An arginine on a loop of the target, a bacterial FAD synthase middle domain-containing protein, stood between the helix and the strand engaged by a 125-residue nanobody. Every structure and outcome here reflects a computed view of that interface rather than a laboratory measurement.

Target sequence: MYIFPGVPEIFRQKFDAIKERFREQPYHLRSVFVRIGEGTLADFLNDLLKNYPLLLLGSYPEFSNPDYKVKVTLESKDGGYLERALTELVARLPRDAVVRIE

Starting nanobody: QVQLVESGGGSVQAGGSLRLSCAASGSIAAIRTMGWFRQAPGKEREGVAALRWDDGSTYYANSVKGRFTVSLDNAKNTVYLQMNSLKPEDTALYYCAAALYYPDDPLDPKEYGYWGQGTQVTVSA

The predicted pose of the binder on its target:
């Protein structure tokens, strides 16, 4: 956050402009649907985060869907970083673990 | 990241042949399925042929069976589309695509997340 010295109204206008610029930045999201369970998956995800510490990672088990067991979400403001992390994860997973990617 | 580059497009007379190439680079260990797709002006992109990266199993649209052959050169990380007995109806922009899983329908373009730039094929009557 950049703060310029000056009158309060000018500061407020500059702060608002910076906040609006950050809100306009796209977040990239990819979802990986896997047929292996969360316990098996955990080591792969923990290892991925060591190499991609800025990655926002979510793990959402699905108990009633016969096609997949876990939805993994990968998020970043950097699309290239996200795509590198995604392809590294898939390369490390068992060859038939991934059902679908969105 | 996976990058795909097509080549080999061009113009031929009906009945002629062309061979398209798609060179894959980057995180190729993540690739599971490769596909060839085409789009003529004013039409939707449609699947032409596909190949499983691991065992070489192939899939073809009915409109190209017997005329087109998809194949993989593992040493070059390159997929080919041999197109024989070409017809004016085969005129289109041809795309190579990759998927990081094994789609139920390997000819469905929505299953593919990585795409080449396309190479033009024009078949004159």

Numbering is sequential along each chain. That arginine, target Arg95, lay against binder Arg32, which hydrogen-bonded to the target backbone at Val90 and Arg95 despite the neighboring positive charge. Binder Gln1 in the framework, Ser27 and Ala30 in CDR1, and Tyr114 in CDR3 met the helix. Also in CDR3, Tyr101 lay along the strand, and Leu100 bridged strand and helix.

## Variant 1: positions 33 and 102

Consider T33V+Y102F, which sharply worsened predicted binding. Binder Thr33 had made no lasting contact and Tyr102 had only grazed target Arg95, yet the variant could not be placed reliably. These sparse contacts did not explain the loss, and the starting design remained the running best.

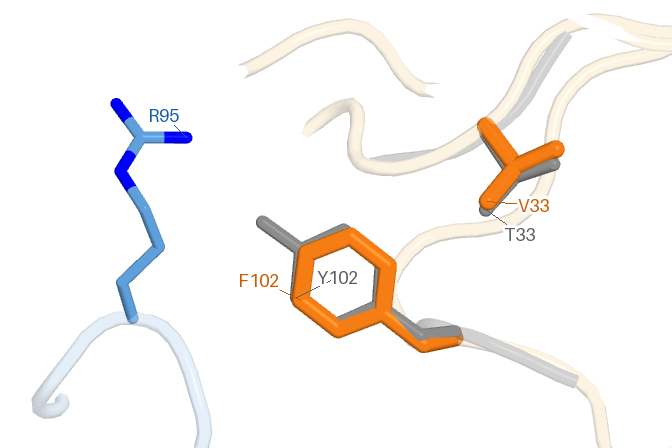
T33V+Y102F is overlaid on the earlier pose near target Arg95, with old side chains gray, new ones orange and target residues blue. The close-ups each come from a single predicted structure, whose polar contacts are dashed; the description keeps to bonds found in a majority of the models.

## Variant 2: positions 27, 101 and 102

In the computational screen, S27G+Y101H+Y102I was predicted to weaken binding. Glycine lost the serine's hydrogen bond to target Thr87. The smaller His101 ring still covered target Val98 through Arg100 but no longer reached Ile101, and binder Ile102 merely brushed target Asp96. Binder Gln1 also lost its hydrogen bond and Leu100 left target Val90, suggesting a general loosening.

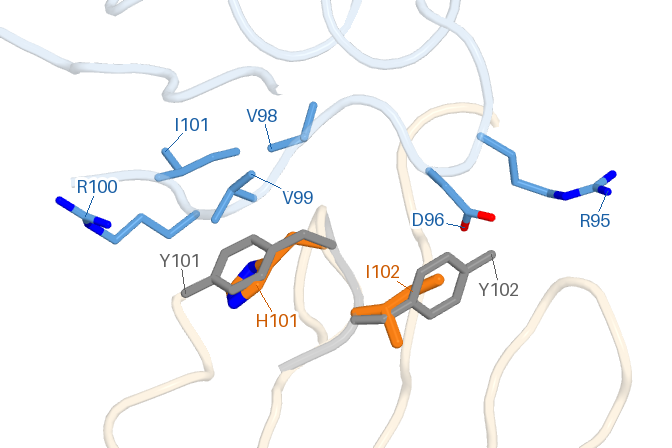
Y101H+Y102I is shown with target Arg95, Asp96 and Val98 through Ile101.

## Variant 3: positions 31 and 100

The computed effect of I31F+L100W on binding, judged against the running best, was a large reduction, with no dependable pose. Binder Leu100 had nestled against target Val90 and Ile101, while binder Ile31 only skimmed target Arg95. Tryptophan may have been too bulky for the leucine's niche, though either mutation could have contributed.

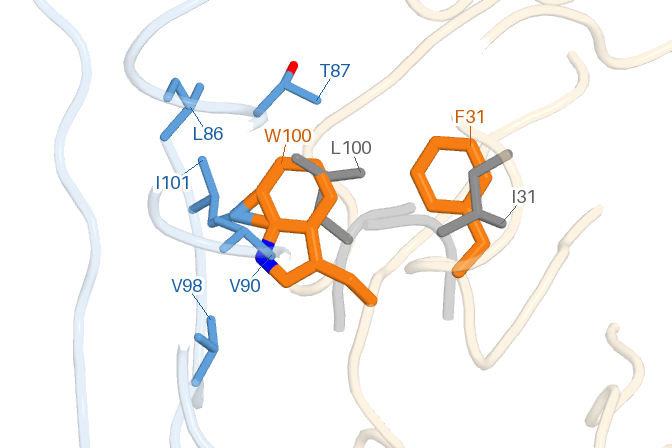
I31F+L100W is shown with target Leu86, Thr87, Val90, Val98 and Ile101.

## Variant 4: positions 32, 101 and 114

Here R32L+Y101F+Y114V greatly lowered modelled binding and left the binder's placement uncertain. Leucine could not supply the arginine's hydrogen bonds to the target backbone, nor valine the bond from binder Tyr114 to target Glu83. Those losses plausibly outweighed removing the hydroxyl of binder Tyr101.

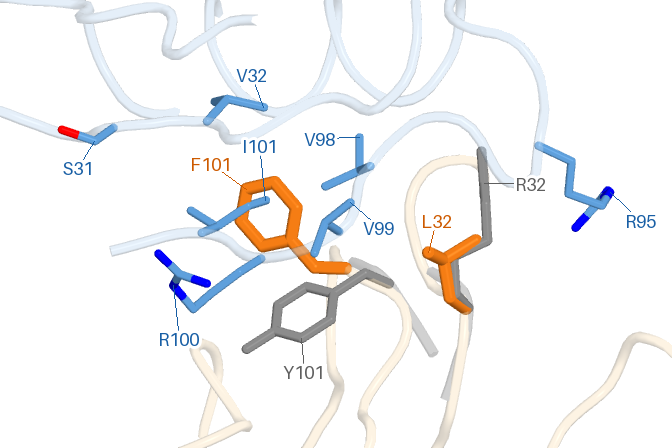
R32L+Y101F is overlaid on the earlier pose near target Arg95 and Val98 through Ile101.

## Variant 5: positions 27, 29 and 101

Built from the running best, S27Q+A29P+Y101P was predicted to be much the weaker binder, and no credible complex emerged. It removed the ring lying along the target strand and replaced the serine bonded to target Thr87. Binder Ala29 had hardly reached target Ala91, but proline restricts the backbone, so both mutated loops may have changed shape.

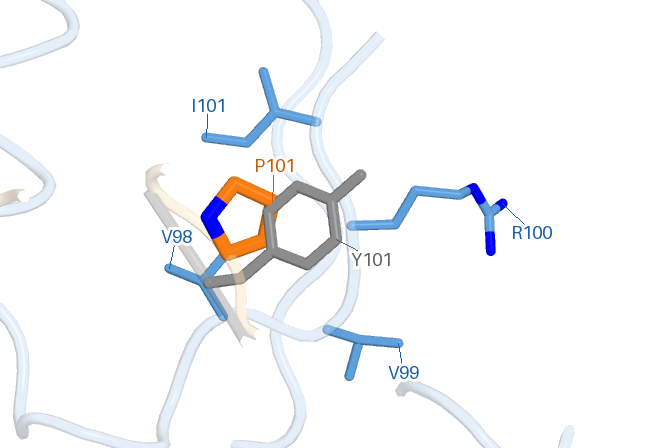
Y101P is superimposed on the earlier pose beside target Val98 through Ile101.

## Variant 6: positions 32, 101 and 102

The R32K+Y101W+Y102D variant was expected to bind far more weakly than the running best, and its position was unresolved. Lysine kept the charge of binder Arg32 but lacked the branched group suited to bonding two target backbone sites. Tryptophan may also have fitted the strand poorly, and an acid at a position near target Arg95 did not rescue the combination.

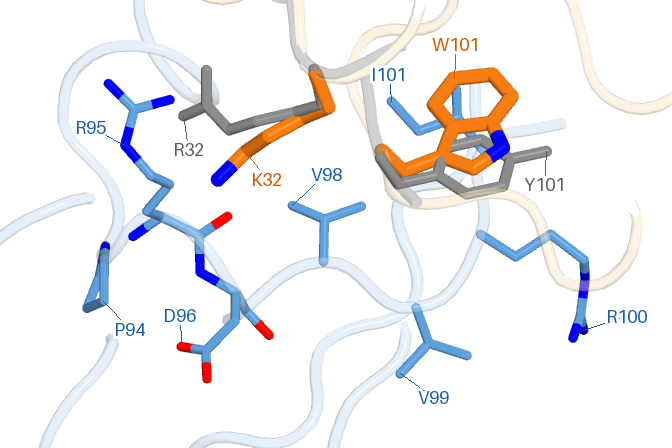
R32K+Y101W is overlaid on the earlier pose near target Arg95, Asp96 and Val98 through Ile101.

## Variant 7: positions 27, 54 and 101

Consider S27N+D54L+Y101W, which severely worsened computed binding and gave no trustworthy arrangement. The binder's contacts with target Thr87 and the strand both had their side chains enlarged. Binder Asp54 in CDR2 had only brushed target Arg95, but losing its negative charge may have cost some attraction too.

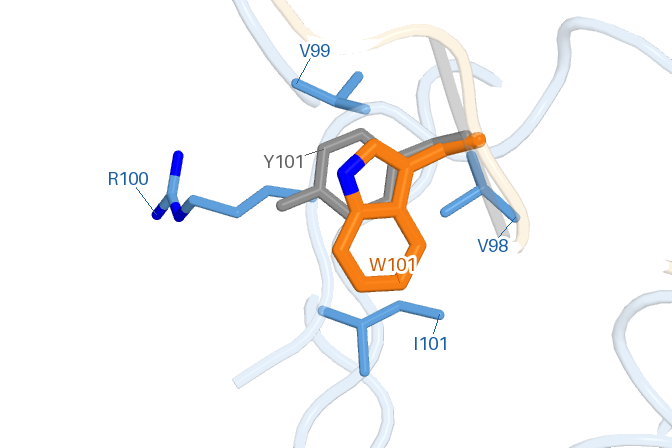
Y101W is placed on the earlier pose beside target Val98 through Ile101.

## Variant 8: positions 102 and 111

In the screen, Y102F+E111K was predicted to weaken binding greatly, leaving no reliable pose. Binder Tyr102 had been marginal to target Arg95 and binder Glu111 had no regular partner, so contacts offered little explanation. Y102F was shared with the first variant, hinting at a structural role for the hydroxyl without isolating one.

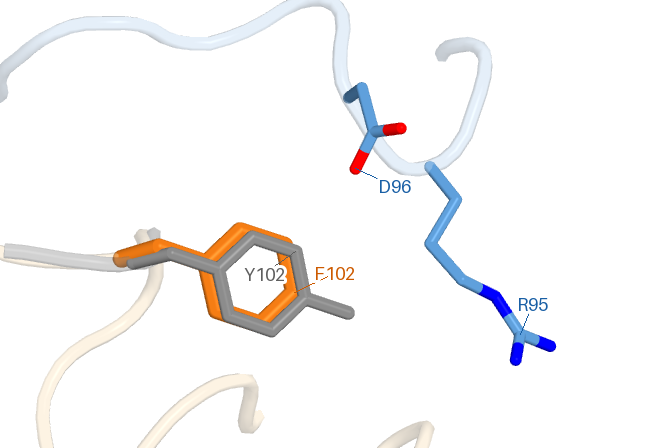
Y102F is shown near target Arg95 and Asp96.

## Variant 9: positions 53 and 57

The predicted effect of W53D+S57T on binding was a large improvement, and this became the running best. Binder Trp53 in CDR2 had made no lasting contact, whereas Asp53 formed a salt bridge with target Arg95. The acid may also have eased repulsion between that arginine and binder Arg32.

Position 57 stayed out of steady contact, making W53D the likelier cause, although it was not tested alone. Elsewhere, binder Leu100 gained packing against target Leu86 and binder Tyr114 against target Glu83, while binder Gln1 lost its backbone hydrogen bond to target Thr87.

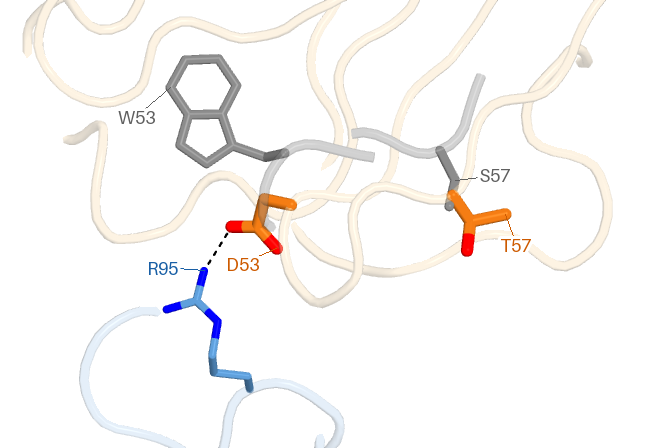
W53D+S57T is shown with target Arg95.

## Variant 10: positions 27, 30 and 32

Here S27R+A30F+R32K lowered predicted binding steeply, and the complex became uncertain. Binder Ala30 had sat against target Thr87 and Val90, where a phenyl ring may have lacked room. The side chains bonding to target Thr87 and the target backbone changed too, so the cause could not be assigned.

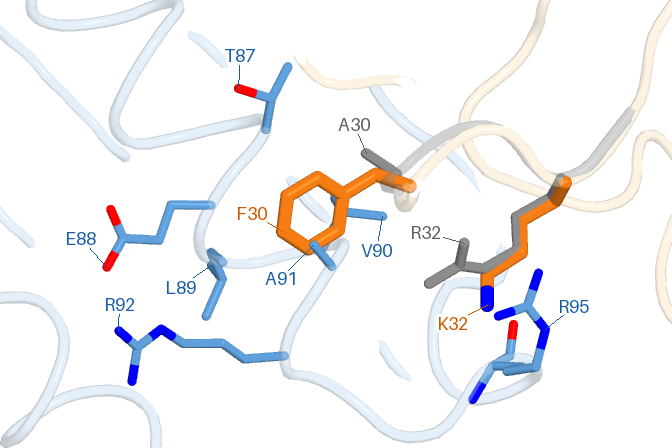
A30F+R32K is overlaid on the earlier pose near target Thr87, Val90, Ala91 and Arg95.

## Variant 11: positions 28, 34 and 106

Built from the running best, I28T+M34I+P106Y was modelled as neither a clearly stronger nor a weaker binder, and was not kept. None of these positions engaged the target consistently before or after, which probably explained the tolerance. Binder Gln1 slipped off target Glu83 with little apparent cost.

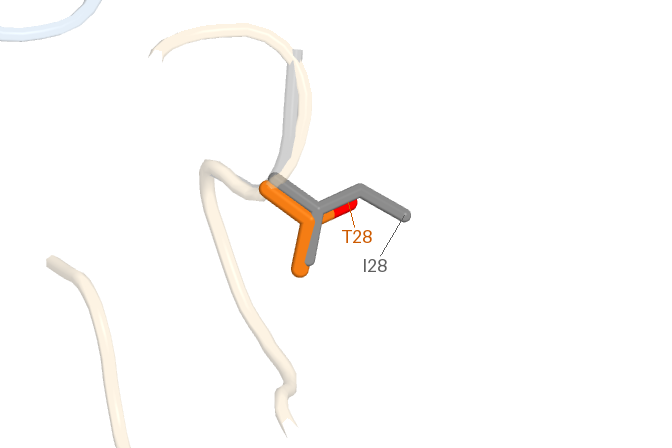
I28T is shown with no target residue near enough to draw.

## Variant 12: positions 53 and 101

The D53W+Y101H variant was expected to bind much more weakly than the running best and could not be positioned with confidence. Restoring tryptophan removed the acid paired with target Arg95. Histidine had earlier covered less of the target strand than tyrosine, so both mutations may have hurt.

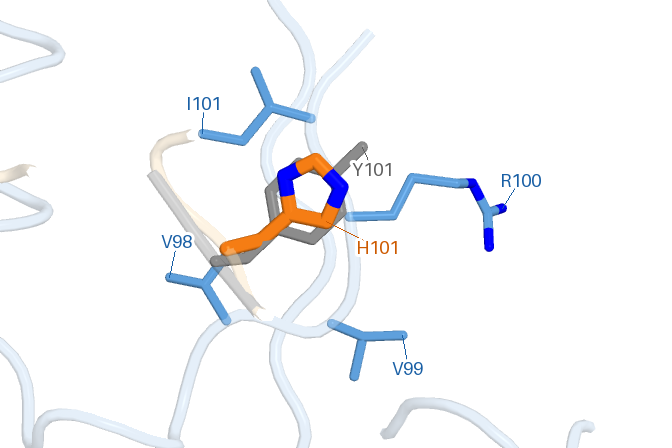
Y101H is superimposed on the earlier pose beside target Val98 through Ile101.

## Variant 13: positions 27, 34 and 113

Consider S27K+M34I+G113L, which improved predicted binding and was carried forward as the running best. Binder Lys27 traded the serine's hydrogen bond to target Thr87 for a salt bridge with target Glu88, its long chain resting against both. Binder Leu113 added hydrophobic contact with target Ile101, where glycine had offered no side chain.

Binder Gln1 regained its backbone hydrogen bond to target Thr87, and binder Tyr114 settled against the same residue. Ile34 of the binder made no steady contact, so the gain probably came from position 27, position 113 or both.

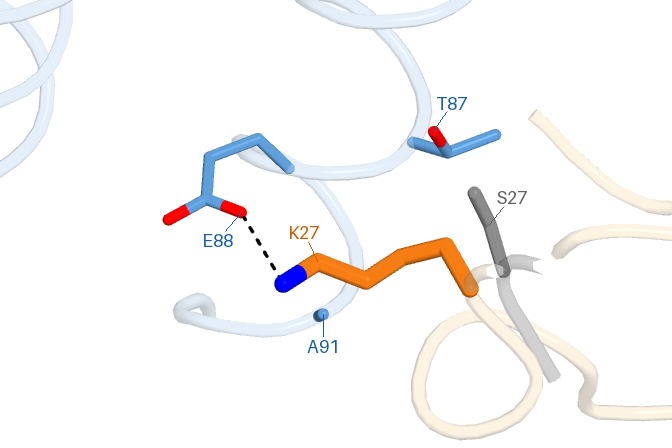
S27K is shown with target Thr87, Glu88 and Ala91.

## Variant 14: positions 30, 102 and 114

In the screen, A30I+Y102F+Y114L was predicted to weaken binding substantially. Binder Ile30 kept contact with target Thr87 and Ala91 but lost Val90. Binder Leu114 gave up both the tyrosine's hydrogen bond to target Glu83 and its packing against Thr87, while position 102 stayed peripheral. Binder Gln1 lost its helix contacts and Lys27 left target Thr87, suggesting that this whole edge had loosened.

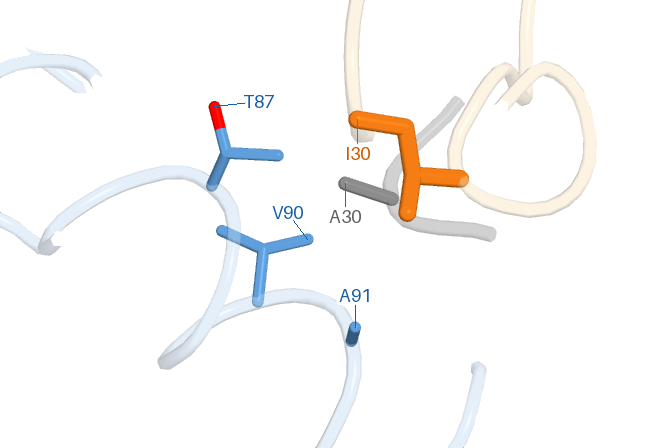
A30I is shown with target Thr87, Val90 and Ala91.

## Variant 15: positions 31, 102 and 114

Against the running best, the computed effect of I31T+Y102L+Y114N was a large reduction in binding, with no convincing pose. Binder Ile31 and Tyr102 had only skirted the target loop. Asparagine can hydrogen-bond, but was probably too short to replace the tyrosine against target Glu83 and Thr87.

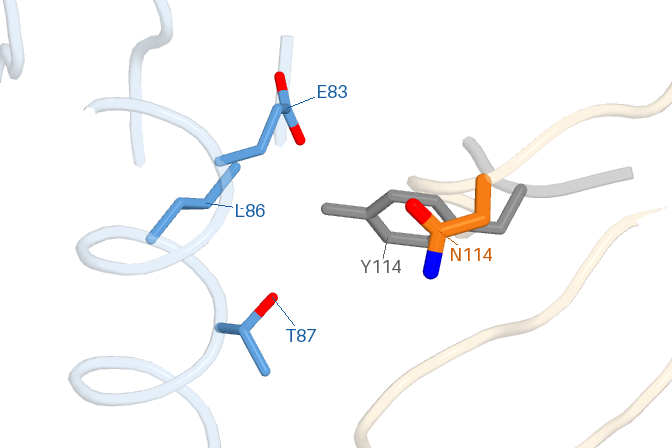
Y114N is shown with target Glu83, Leu86 and Thr87.

## Variant 16: positions 31, 32 and 100

Here I31Y+R32W+L100N sharply lowered modelled binding, leaving the orientation in doubt. Asparagine put a polar amide where leucine had met target Leu86, Val90 and Ile101. Tryptophan was unlikely to reproduce the arginine's bonds to the target backbone, and two adjacent new rings may have crowded CDR1.

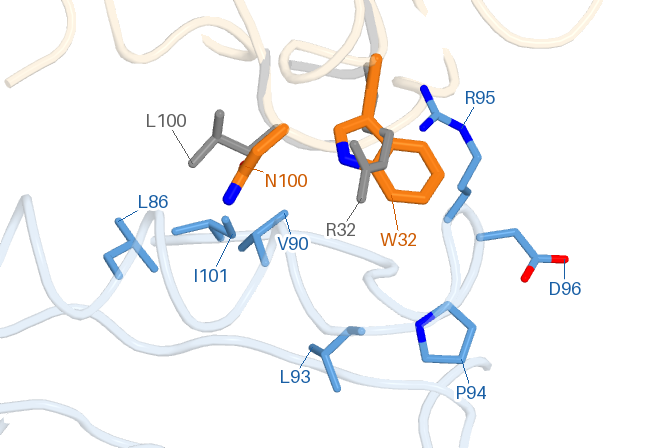
R32W+L100N is overlaid on the earlier pose near target Leu86, Val90, Arg95 and Ile101.

## Variant 17: positions 101 and 114

Made from the running best, Y101V+Y114V was predicted to be by far the weaker binder. Binder Val101 retained target Val98, Arg100 and Ile101 but missed Val99, and binder Val114 no longer held the helix. Binder Gln1 also disengaged, and Lys27 lost packing against target Glu88. Hydrophobicity alone apparently could not replace the reach and hydrogen bonding of the tyrosine pair.

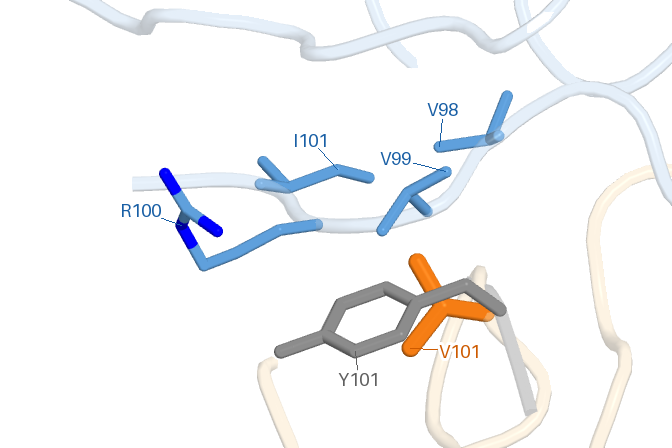
Y101V is shown beside target Val98 through Ile101.

## Variant 18: positions 100 and 101

The L100H+Y101S variant was expected to bind far more weakly than the running best, and no secure placement was found. Histidine brought polarity to the patch formed by target Leu86, Val90 and Ile101, while serine removed the ring covering the strand. Together they probably undermined the interface's hydrophobic center.

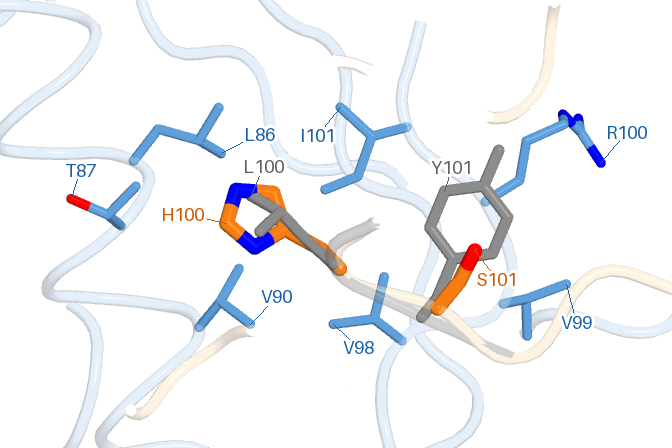
L100H+Y101S is placed on the earlier pose near target Leu86, Val90 and Val98 through Ile101.

## Variant 19: positions 100 and 101

Consider L100E+Y101W, which greatly worsened predicted binding and yielded no dependable complex. Burying glutamate in the leucine's place, against target Leu86, Val90 and Ile101, would likely be costly. Tryptophan at binder position 101 again accompanied a large loss, though it was never tried alone.

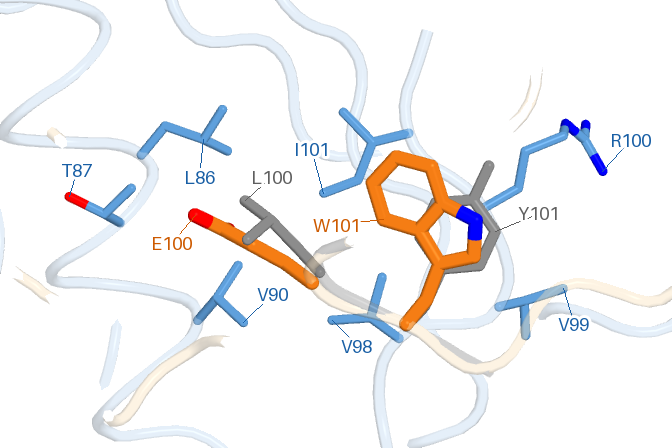
L100E+Y101W is overlaid on the earlier pose near target Leu86, Val90 and Val98 through Ile101.

## The resulting design

The best design overall was variant 13, carrying S27K+M34I+W53D+S57T+G113L relative to the start. It was predicted to bind far better than the starting nanobody, and its interface was modelled with confidence.

Final sequence: QVQLVESGGGSVQAGGSLRLSCAASGKIAAIRTIGWFRQAPGKEREGVAALRDDDGTTYYANSVKGRFTVSLDNAKNTVYLQMNSLKPEDTALYYCAAALYYPDDPLDPKEYLYWGQGTQVTVSA

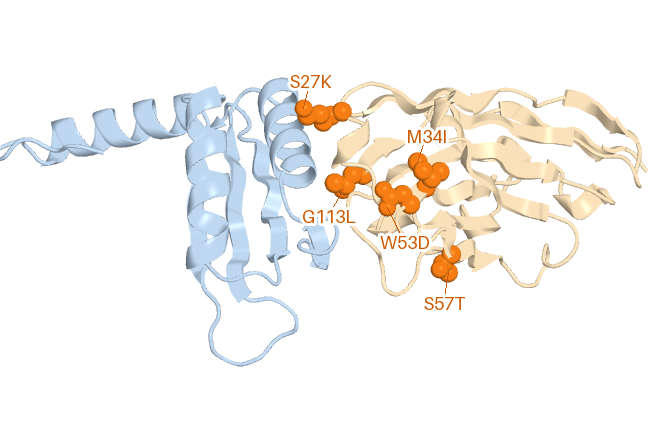
The whole final complex is shown with the target pale blue, the binder pale orange and side chains that differ from the start as orange spheres.

## What the target asked of a binder

The predictions favored keeping the central contacts and adding complementary ones around them. In the binder, that center meant an aliphatic Leu100 against target Leu86, Val90 and Ile101, an aromatic Tyr101 along the strand, and Arg32 donating hydrogen bonds to the target backbone. On the helix side, they favored a small residue such as binder Ala30, and the ring and hydroxyl of binder Tyr114 reaching target Thr87 and Glu83.

The favored additions were an acid at binder position 53 for target Arg95, lysine at 27 for target Glu88, and leucine at 113 for target Ile101. Each arrived with other mutations, so its individual value remained an inference, and arginine at 27 did not rescue a variant that also altered positions 30 and 32.

The predictions argued against combinations that put polar, charged or very bulky residues at binder position 100, enlarged Ala30, or replaced Arg32, Tyr101 or Tyr114, even with similar side chains. They also favored leaving binder Tyr102 alone: it hardly met the target, yet every variant that changed it fared worse.